User: The target is a death domain-containing protein from Paraburkholderia phenazinium.

Target sequence: MISRLSERENALEHINAICLRLFDIWCQRRSTTALTYLLHCWPLMDSRPATVRRLHKTLSELRRTHLETIDAETEQALFELADWTDEILQDAPLPDRSLPMANRELVHAISG

Starting nanobody, numbered sequentially along the chain: QVQLQESGGGLVQAGGSLKLSCTASGLRSRLSSMGWFRQIARKKREFVASINLYDGDTNYLDSVKGRFIISRDDAKNTLYLQMNSLKPEDTAVYYCAAKRRYLGPLTLENADYWGQGTQVTVSS

This is the structural model for those sequences.
């Protein structure tokens, strides 16, 4: 059985890999605007809610304001990212609000 | 929408074997795990076996380990449960289940999709 920490690390790797697909596509198309947005939120170094929300928010803004950067291939990748990020954000509630980071979610294991 | 259809149930003598199949169709969203649950008469539906569709990791109910083998054929979108050395205690309706969420094991509570079930009856 894979531990929850290991599962979150694997999920983060999937997210970063999808973003790499987007990076390669937008490099090939020379979409400087899309690349600028992507590089504000990728790579993800941890699965903290703030990190994951930044990815979601940044790419939602790109989709909303620069629809010309989006076609069927990139839209599918963005849909996959939204699906992954929604899952991570719904996984468990944050602990005590006086602690901005949950101790039970060890961040250093993700950044390696 | 995802639909799961089981087949392969039936009547078999104790010590015999059956192979259950579950074909998934309507795959519009990812599935992360699939598995089998069973409902023995007058009991709650219980976990039998699961497979993680990303890494192939499998889990089994302790009482079926070594006798049941879960496997899949990705090309056919089909999940299998090979059931060997069957006992009368294995008599149940067997259900195929699947979940979308990657995080966490497949459980009765987090399964998103269910088949209609197939009867397995093991006579003594």
């Amino acid at each position: 059985m894979i531990s929850r920490l290991s599962e979150r690390e694997n999920a983060l790797e999937h997210i970063n890999a999808i973003c790499l697909r987007l990076f390669d596509i937008w490099c090939q198309r020379r979409s400087t605007t899309a690349l600028t947005y992507l590089l504000h939120c990728w790579p993800l170094m941890d699965s903290r809610p703030a990190t994951v929300r930044r990815l979601h928010k940044t790419l939602s803004e790109l989709r909303r304001t620069h629809l010309e950067t989006i076609d069927a291939e990139t839209e599918q990748a963005l849909f996959e990212l939204a699906d992954w990020t929604d899952e991570i954000l719904q996984d468990a509630p944050l602990p005590d609000r006086s602690l901005p980071m949950a101790n039970r979610e060890l961040v250093h294991a993700i950044s390696g | 929408q995802v639909q799961l259809q089981e087949s392969g149930g039936g009547l078999v003598q104790a010590g015999g074997s059956l192979k259950l199949s579950c074909t998934a169709s309507g795959l519009r969203s990812r599935l992360s795990s699939m598995g089998w649950f069973r409902q023995i008469a007058r009991k709650k539906r219980e976990f039998v076996a699961s497979i993680n569709l990303y890494d192939g990791d499998t889990n089994y109910l302790d009482s079926v380990k070594g006798r049941f083998i879960i496997s899949r054929d990705d090309a056919k979108n089909t999940l299998y449960l090979q059931m060997n050395s069957l006992k009368p205690e294995d008599t149940a309706v067997y259900y195929c289940a699947a979940k979308r969420r990657y995080l966490g094991p497949l459980t009765l509570e987090n399964a998103d999709y269910w088949g209609q079930g197939t009867q397995v009856t093991v006579s003594s």

Model: All structures and effects on binding here are computed, not measured, and reflect how a structure prediction model judges the interface.

User: The first step is L103F, in the binder's CDR3. What happens?

Model: L103 lies against the target's E7, R8, E87 and D91, with a backbone hydrogen bond to E87. With phenylalanine, the modelled interface improves, and this becomes the working design. F103 keeps those contacts and also reaches the target's R4, A11 and I88. The larger, flat ring probably covers more nonpolar surface, including the carbon stems of the charged side chains.

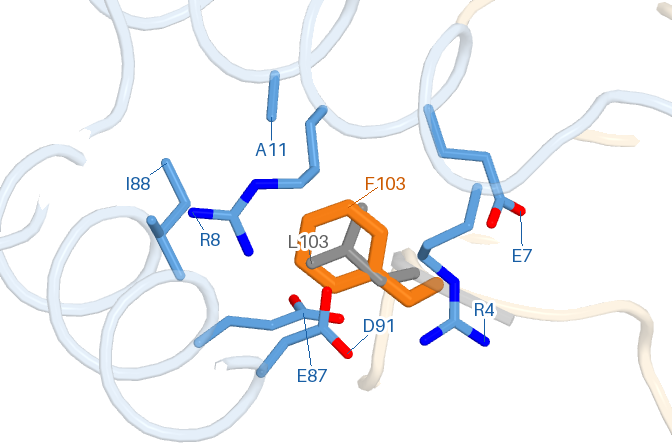
L103F near target R4, A11 and I88, with the old side chain in gray, the new one in orange and target residues in blue. Throughout, dashed lines are the polar contacts of just the one model drawn; the discussion ignores those that don't recur across predictions.

User: What about F103R at the same position?

Model: This trades the ring, nestled among the target's R4, E7, R8, A11, E87, I88 and D91, for a flexible positive chain. The variant underperforms badly in silico and has no reliable placement on the target. Despite the nearby acids, arginine may be repelled by R4 and R8 and cover the nonpolar patch poorly.

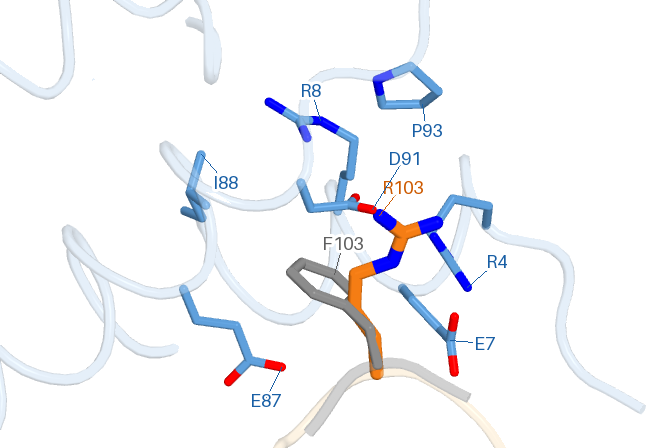
F103R with target R4, R8, E87 and D91.

User: How does D55Y in CDR2 fare?

Model: The binder's D55 only grazes the target's I2. The modelled interface deteriorates sharply, and the model cannot settle on a binding arrangement. So faint an original contact does not explain the loss.

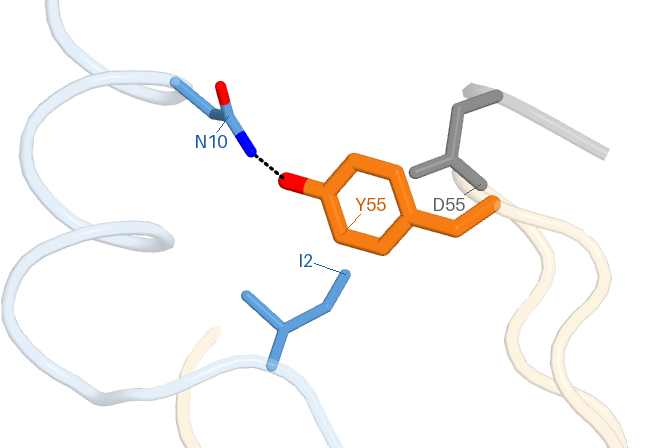
D55Y with target I2 and N10.

User: And Y54F/Y102F/F103Y together?

Model: Y54, in CDR2, rests against the target's H14 and W84. Y102, in CDR3, touches target E7, N10 and W84, hydrogen bonds to N10, and bonds through its backbone to E87. F103 occupies the patch around A11 and I88. The combination falls far behind the working design in silico, with no dependable docking. Two hydroxyls are removed and one is added, but their effects cannot be separated.

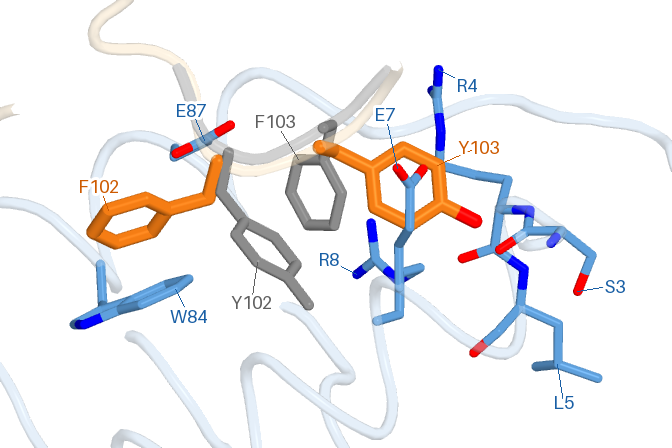
F103Y and Y102F with target R4, E7, W84 and E87.

User: What does D57V/R100H/Y102N do?

Model: D57, in CDR2, brushes the target's I2, while R100, in CDR3, forms a salt bridge with target D83. Y102 lies by N10 and W84. Here the modelled interface deteriorates greatly, leaving the binder's position uncertain. Mostly neutral histidine is a weak substitute in a salt bridge, and asparagine covers less surface than tyrosine, though no single replacement can be blamed.

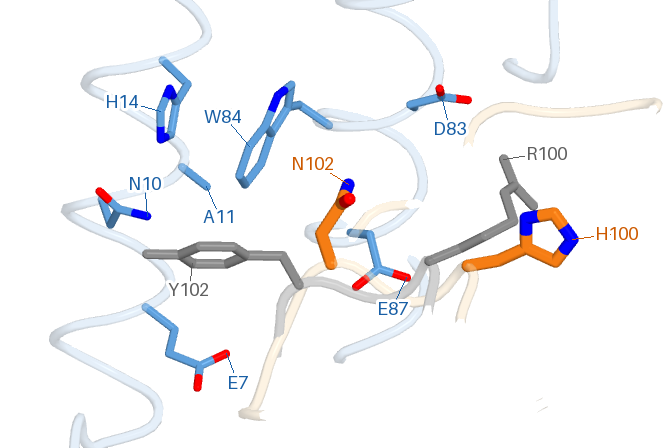
Y102N and R100H with target N10, D83 and W84.

User: Suppose the only replacement is Y102R.

Model: That removes the ring touching the target's E7, N10 and W84, along with its hydroxyl. In silico, it underperforms by a wide margin and yields no trustworthy complex. In this setting, a positive charge near the target's acids apparently cannot make up for the tyrosine's fit.

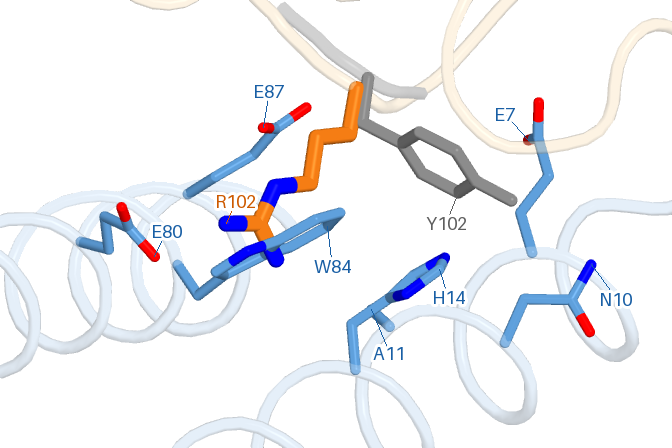
Y102R with target E7, N10, W84 and E87.

User: How about R28W in CDR1?

Model: R28 has no lasting contact with the target in the working design. With tryptophan there, the modelled interface deteriorates severely and no clear binding mode emerges. Direct contacts offer no explanation, although a change in loop shape or lost attraction to an acidic surface is possible.

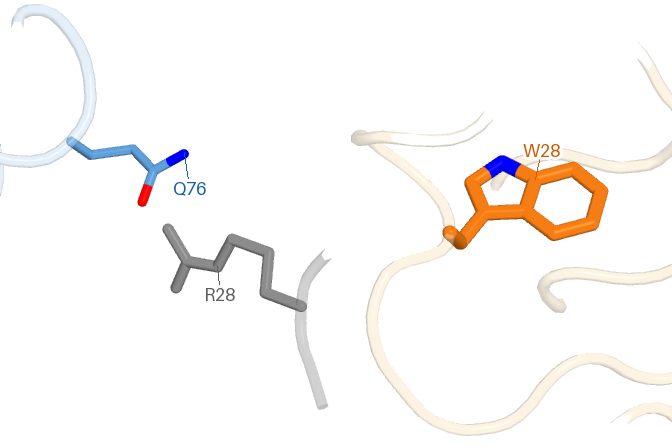
R28W with target Q76.

User: And R30I, in the same loop?

Model: R30 leans on the target's W84 and forms a salt bridge with its E87. The replacement underperforms heavily in silico. I30 makes no consistent contact, and CDR3 changes its hold: R101 gains contact with target Q90 and Y102 with E87, but Y102 loses N10 and F103 loses its backbone bond to E87. Arginine's reach and charge may help to position the neighbouring loop.

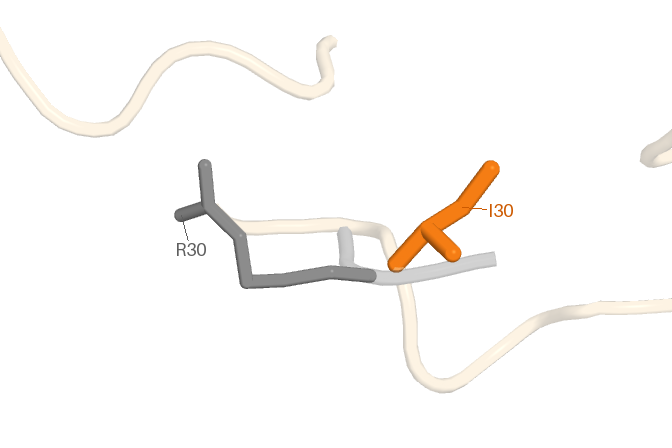
R30I, with no target residue close enough to be drawn.

User: What comes of F103Q?

Model: The F103 ring spans the target's A11, I88 and the charged residues around them. Glutamine makes the modelled interface deteriorate markedly, with no convincing placement. It is neutral, so charge repulsion cannot be the whole story at this position. Nonpolar coverage, which both leucine and phenylalanine supply, seems to matter.

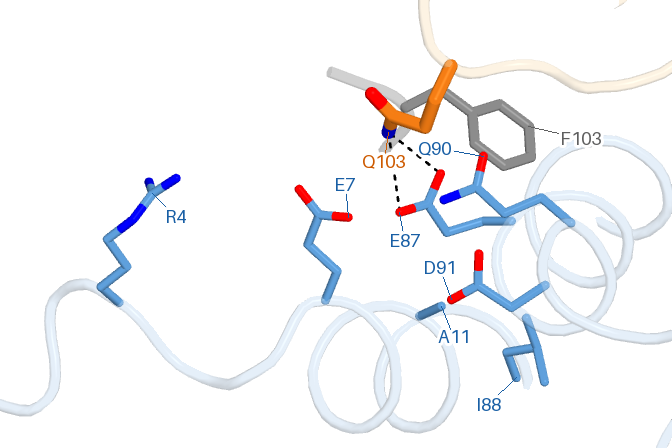
F103Q with target A11, E87 and I88.

User: Does Y102W behave differently from Y102R?

Model: It keeps an aromatic side chain where tyrosine meets the target's E7, N10 and W84. It too underperforms greatly in silico, and its docking is unresolved. Aromatic character alone is evidently insufficient, perhaps because the wider ring fits differently and cannot reproduce the hydrogen bond to N10.

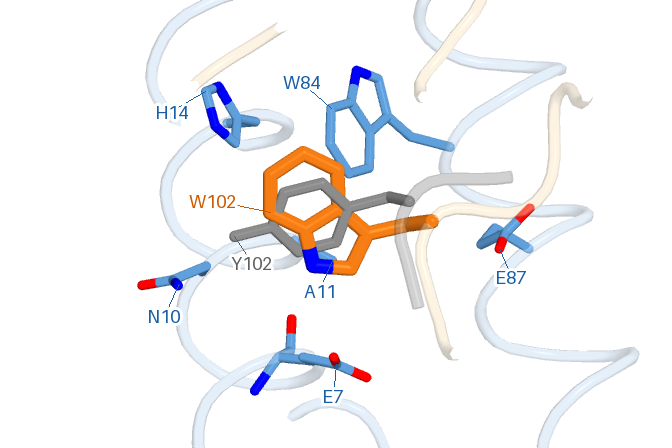
Y102W with target E7, N10 and W84.

User: What about G104L in CDR3?

Model: G104 hydrogen bonds through its backbone to the target's E7. The modelled interface deteriorates steeply, and the binder finds no well-defined seat. Glycine permits close approach and backbone angles that other residues resist, so leucine may crowd the target or distort the loop.

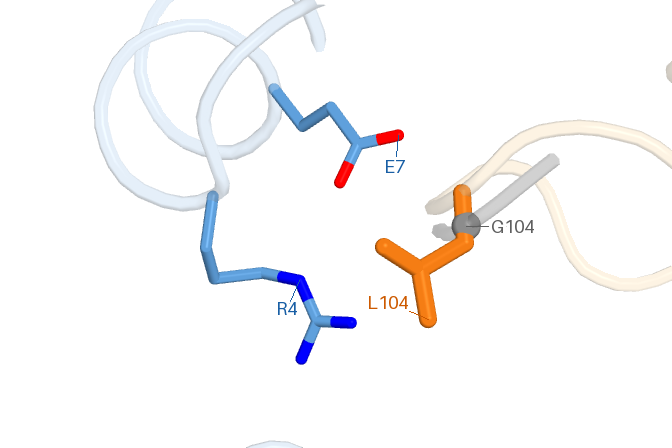
G104L with target R4 and E7.

User: And F103W?

Model: This enlarges the ring lying between the target's R4 and R8 on one side and E87 and I88 on the other. Tryptophan underperforms phenylalanine substantially in silico, giving no credible arrangement. The site appears to have a size limit, with room for a single ring but perhaps not a fused pair.

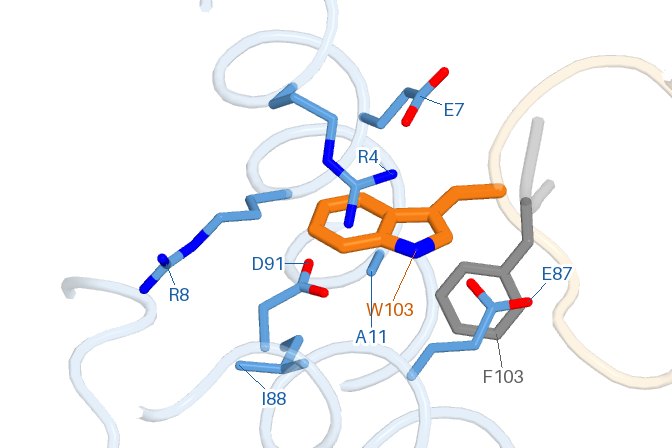
F103W with target R4, R8, E87 and I88.

User: How does R30K/Y102D/F103L compare?

Model: R30 pairs with the target's E87 and touches W84, Y102 bonds to N10, and F103 covers the patch at A11 and I88. The modelled interface deteriorates drastically, with no reliable geometry. Returning to leucine undoes the earlier gain, and aspartate puts negative charge near target E7 and E87. Both could contribute, and the effect of lysine is not isolated.

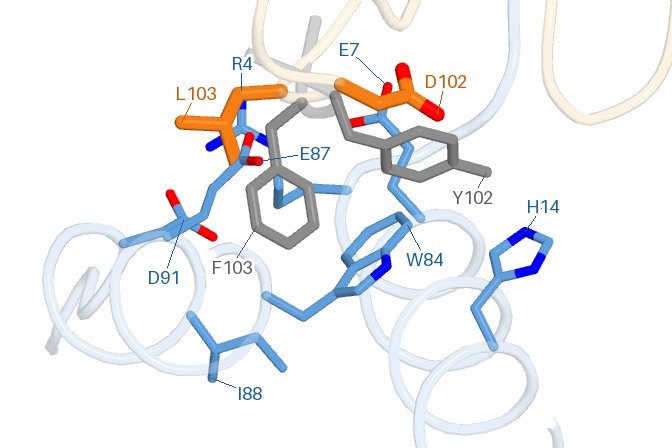
F103L and Y102D with target E7, W84, E87 and I88.

User: What happens with D57F/R101I/Y102K?

Model: D57 skims the target's I2. R101, in CDR3, lies along target E87 and forms salt bridges with E87 and D91, while Y102 contacts E7, N10, W84 and E87. This variant outperforms the working design in silico and takes its place.

The binder shifts on the target. I101 now sits against target D83 and W84, K102 lies along E87, and F57 has no persistent contact. In CDR1, R28 meets target F79, S29 hydrogen bonds to D83, and R30 gives up its salt bridge with E87 and moves to E80. Isoleucine plausibly suits the face of W84, and lysine the acidic surroundings. The gain belongs to the set, but it shows that tyrosine at 102 is dispensable when other positions change with it.

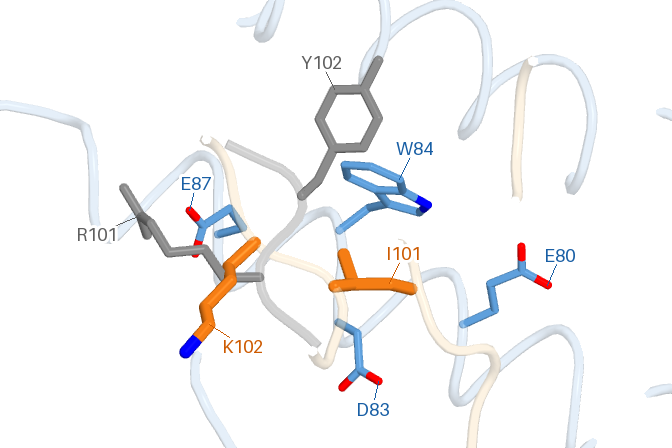
R101I and Y102K with target E80, D83, W84 and E87.

User: From there, what does Y54H do?

Model: Y54 now touches the target's H14 and W84 and hydrogen bonds to E80 and W84. With histidine, the modelled interface deteriorates considerably. H54 still touches H14 and W84 but makes neither hydrogen bond. CDR1 also rearranges: S29 exchanges target D83 for Q76 and E80, R28 leaves F79, and R30 no longer rests on E80. The shorter ring probably cannot reach the partners of the tyrosine hydroxyl.

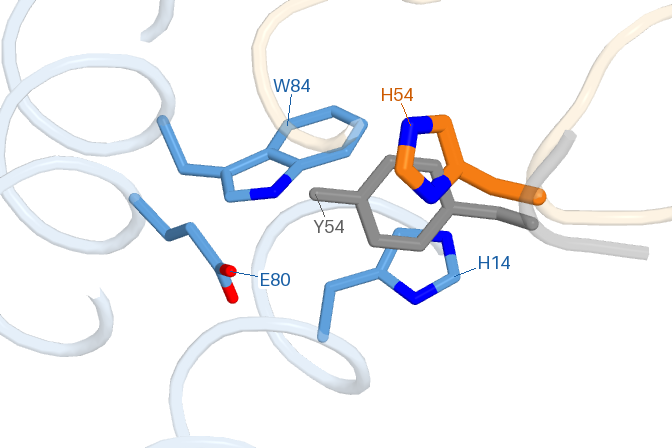
Y54H with target H14, E80 and W84.

User: And R30T/Y54F/I101L?

Model: R30 forms a salt bridge with the target's E80, Y54 bonds to E80 and W84, and I101 contacts D83 and W84. The set underperforms strongly in silico, and the binder shifts. T30 hydrogen bonds to target D83, which S29 releases. F54 keeps the ring contacts without the hydrogen bonds, L101 adds contact with E87, and F103 loses R4. Giving up both links to E80 is a plausible cause, though the replacements are not separated.

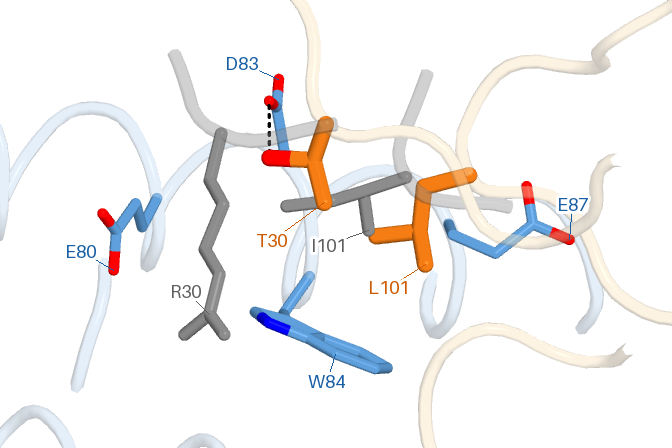
I101L and R30T with target E80, D83, W84 and E87.

User: What about S29G/Y54F/F103W?

Model: S29 touches the target's F79 and bonds to D83, Y54 bonds to E80 and W84, and F103 sits in its patch, which now includes W84. The modelled interface deteriorates dramatically, and the binder docks in a different way. G29 makes backbone bonds to target R53 and A92, F54 meets R53, H56 and P95, and W103 lies among H56, L59, S60, R63, L78, L81 and A82, bonding to the backbone of L78. These contacts do not compensate. The move may reflect lost hydroxyls and an oversized ring at the former site, but individual contributions remain unknown.

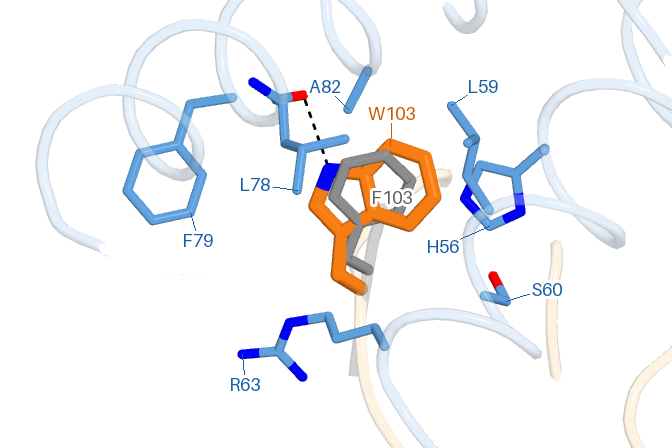
F103W with target H56, L59, R63 and L78.

User: Which design comes out on top?

Model: The one carrying D57F/R101I/Y102K/L103F. It far outperforms the starting nanobody in silico, although its predicted interface is only moderately confident.

Final sequence: QVQLQESGGGLVQAGGSLKLSCTASGLRSRLSSMGWFRQIARKKREFVASINLYDGFTNYLDSVKGRFIISRDDAKNTLYLQMNSLKPEDTAVYYCAAKRIKFGPLTLENADYWGQGTQVTVSS

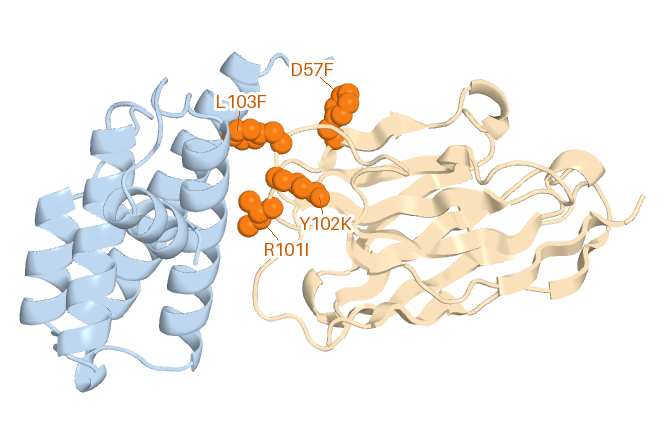
The whole final complex, with the target in pale blue, the binder in pale orange and side chains that differ from the start as orange spheres.

User: So what does this target want from a binder?

Model: The predictions favor a mix of nonpolar coverage and polar anchors on an acid-rich helical surface. In CDR3, they favor phenylalanine at 103, among target R4, R8, A11 and W84, and glycine at 104, with backbone bonds to E87 and E7 respectively. R100 pairs with target D83, nonpolar I101 meets W84 and K102 lies along E87. The latter two are supported only as a set with F57.

In CDR2, they favor tyrosine at 54, with its ring against target H14 and W84 and hydrogen bonds to E80 and W84. In CDR1, they favor positive and hydrogen-bonding side chains: R28 and S29 engage target F79 and D83, and R30 pairs with E80.

They disfavor polar or oversized residues at 103, leucine at 104, histidine at 54, and swapping the CDR1 arginines for hydrophobic residues. Tyrosine at 55 and lone changes of Y102 to arginine or tryptophan also fare poorly before the binder shifts, so each preference is best read alongside its neighbours.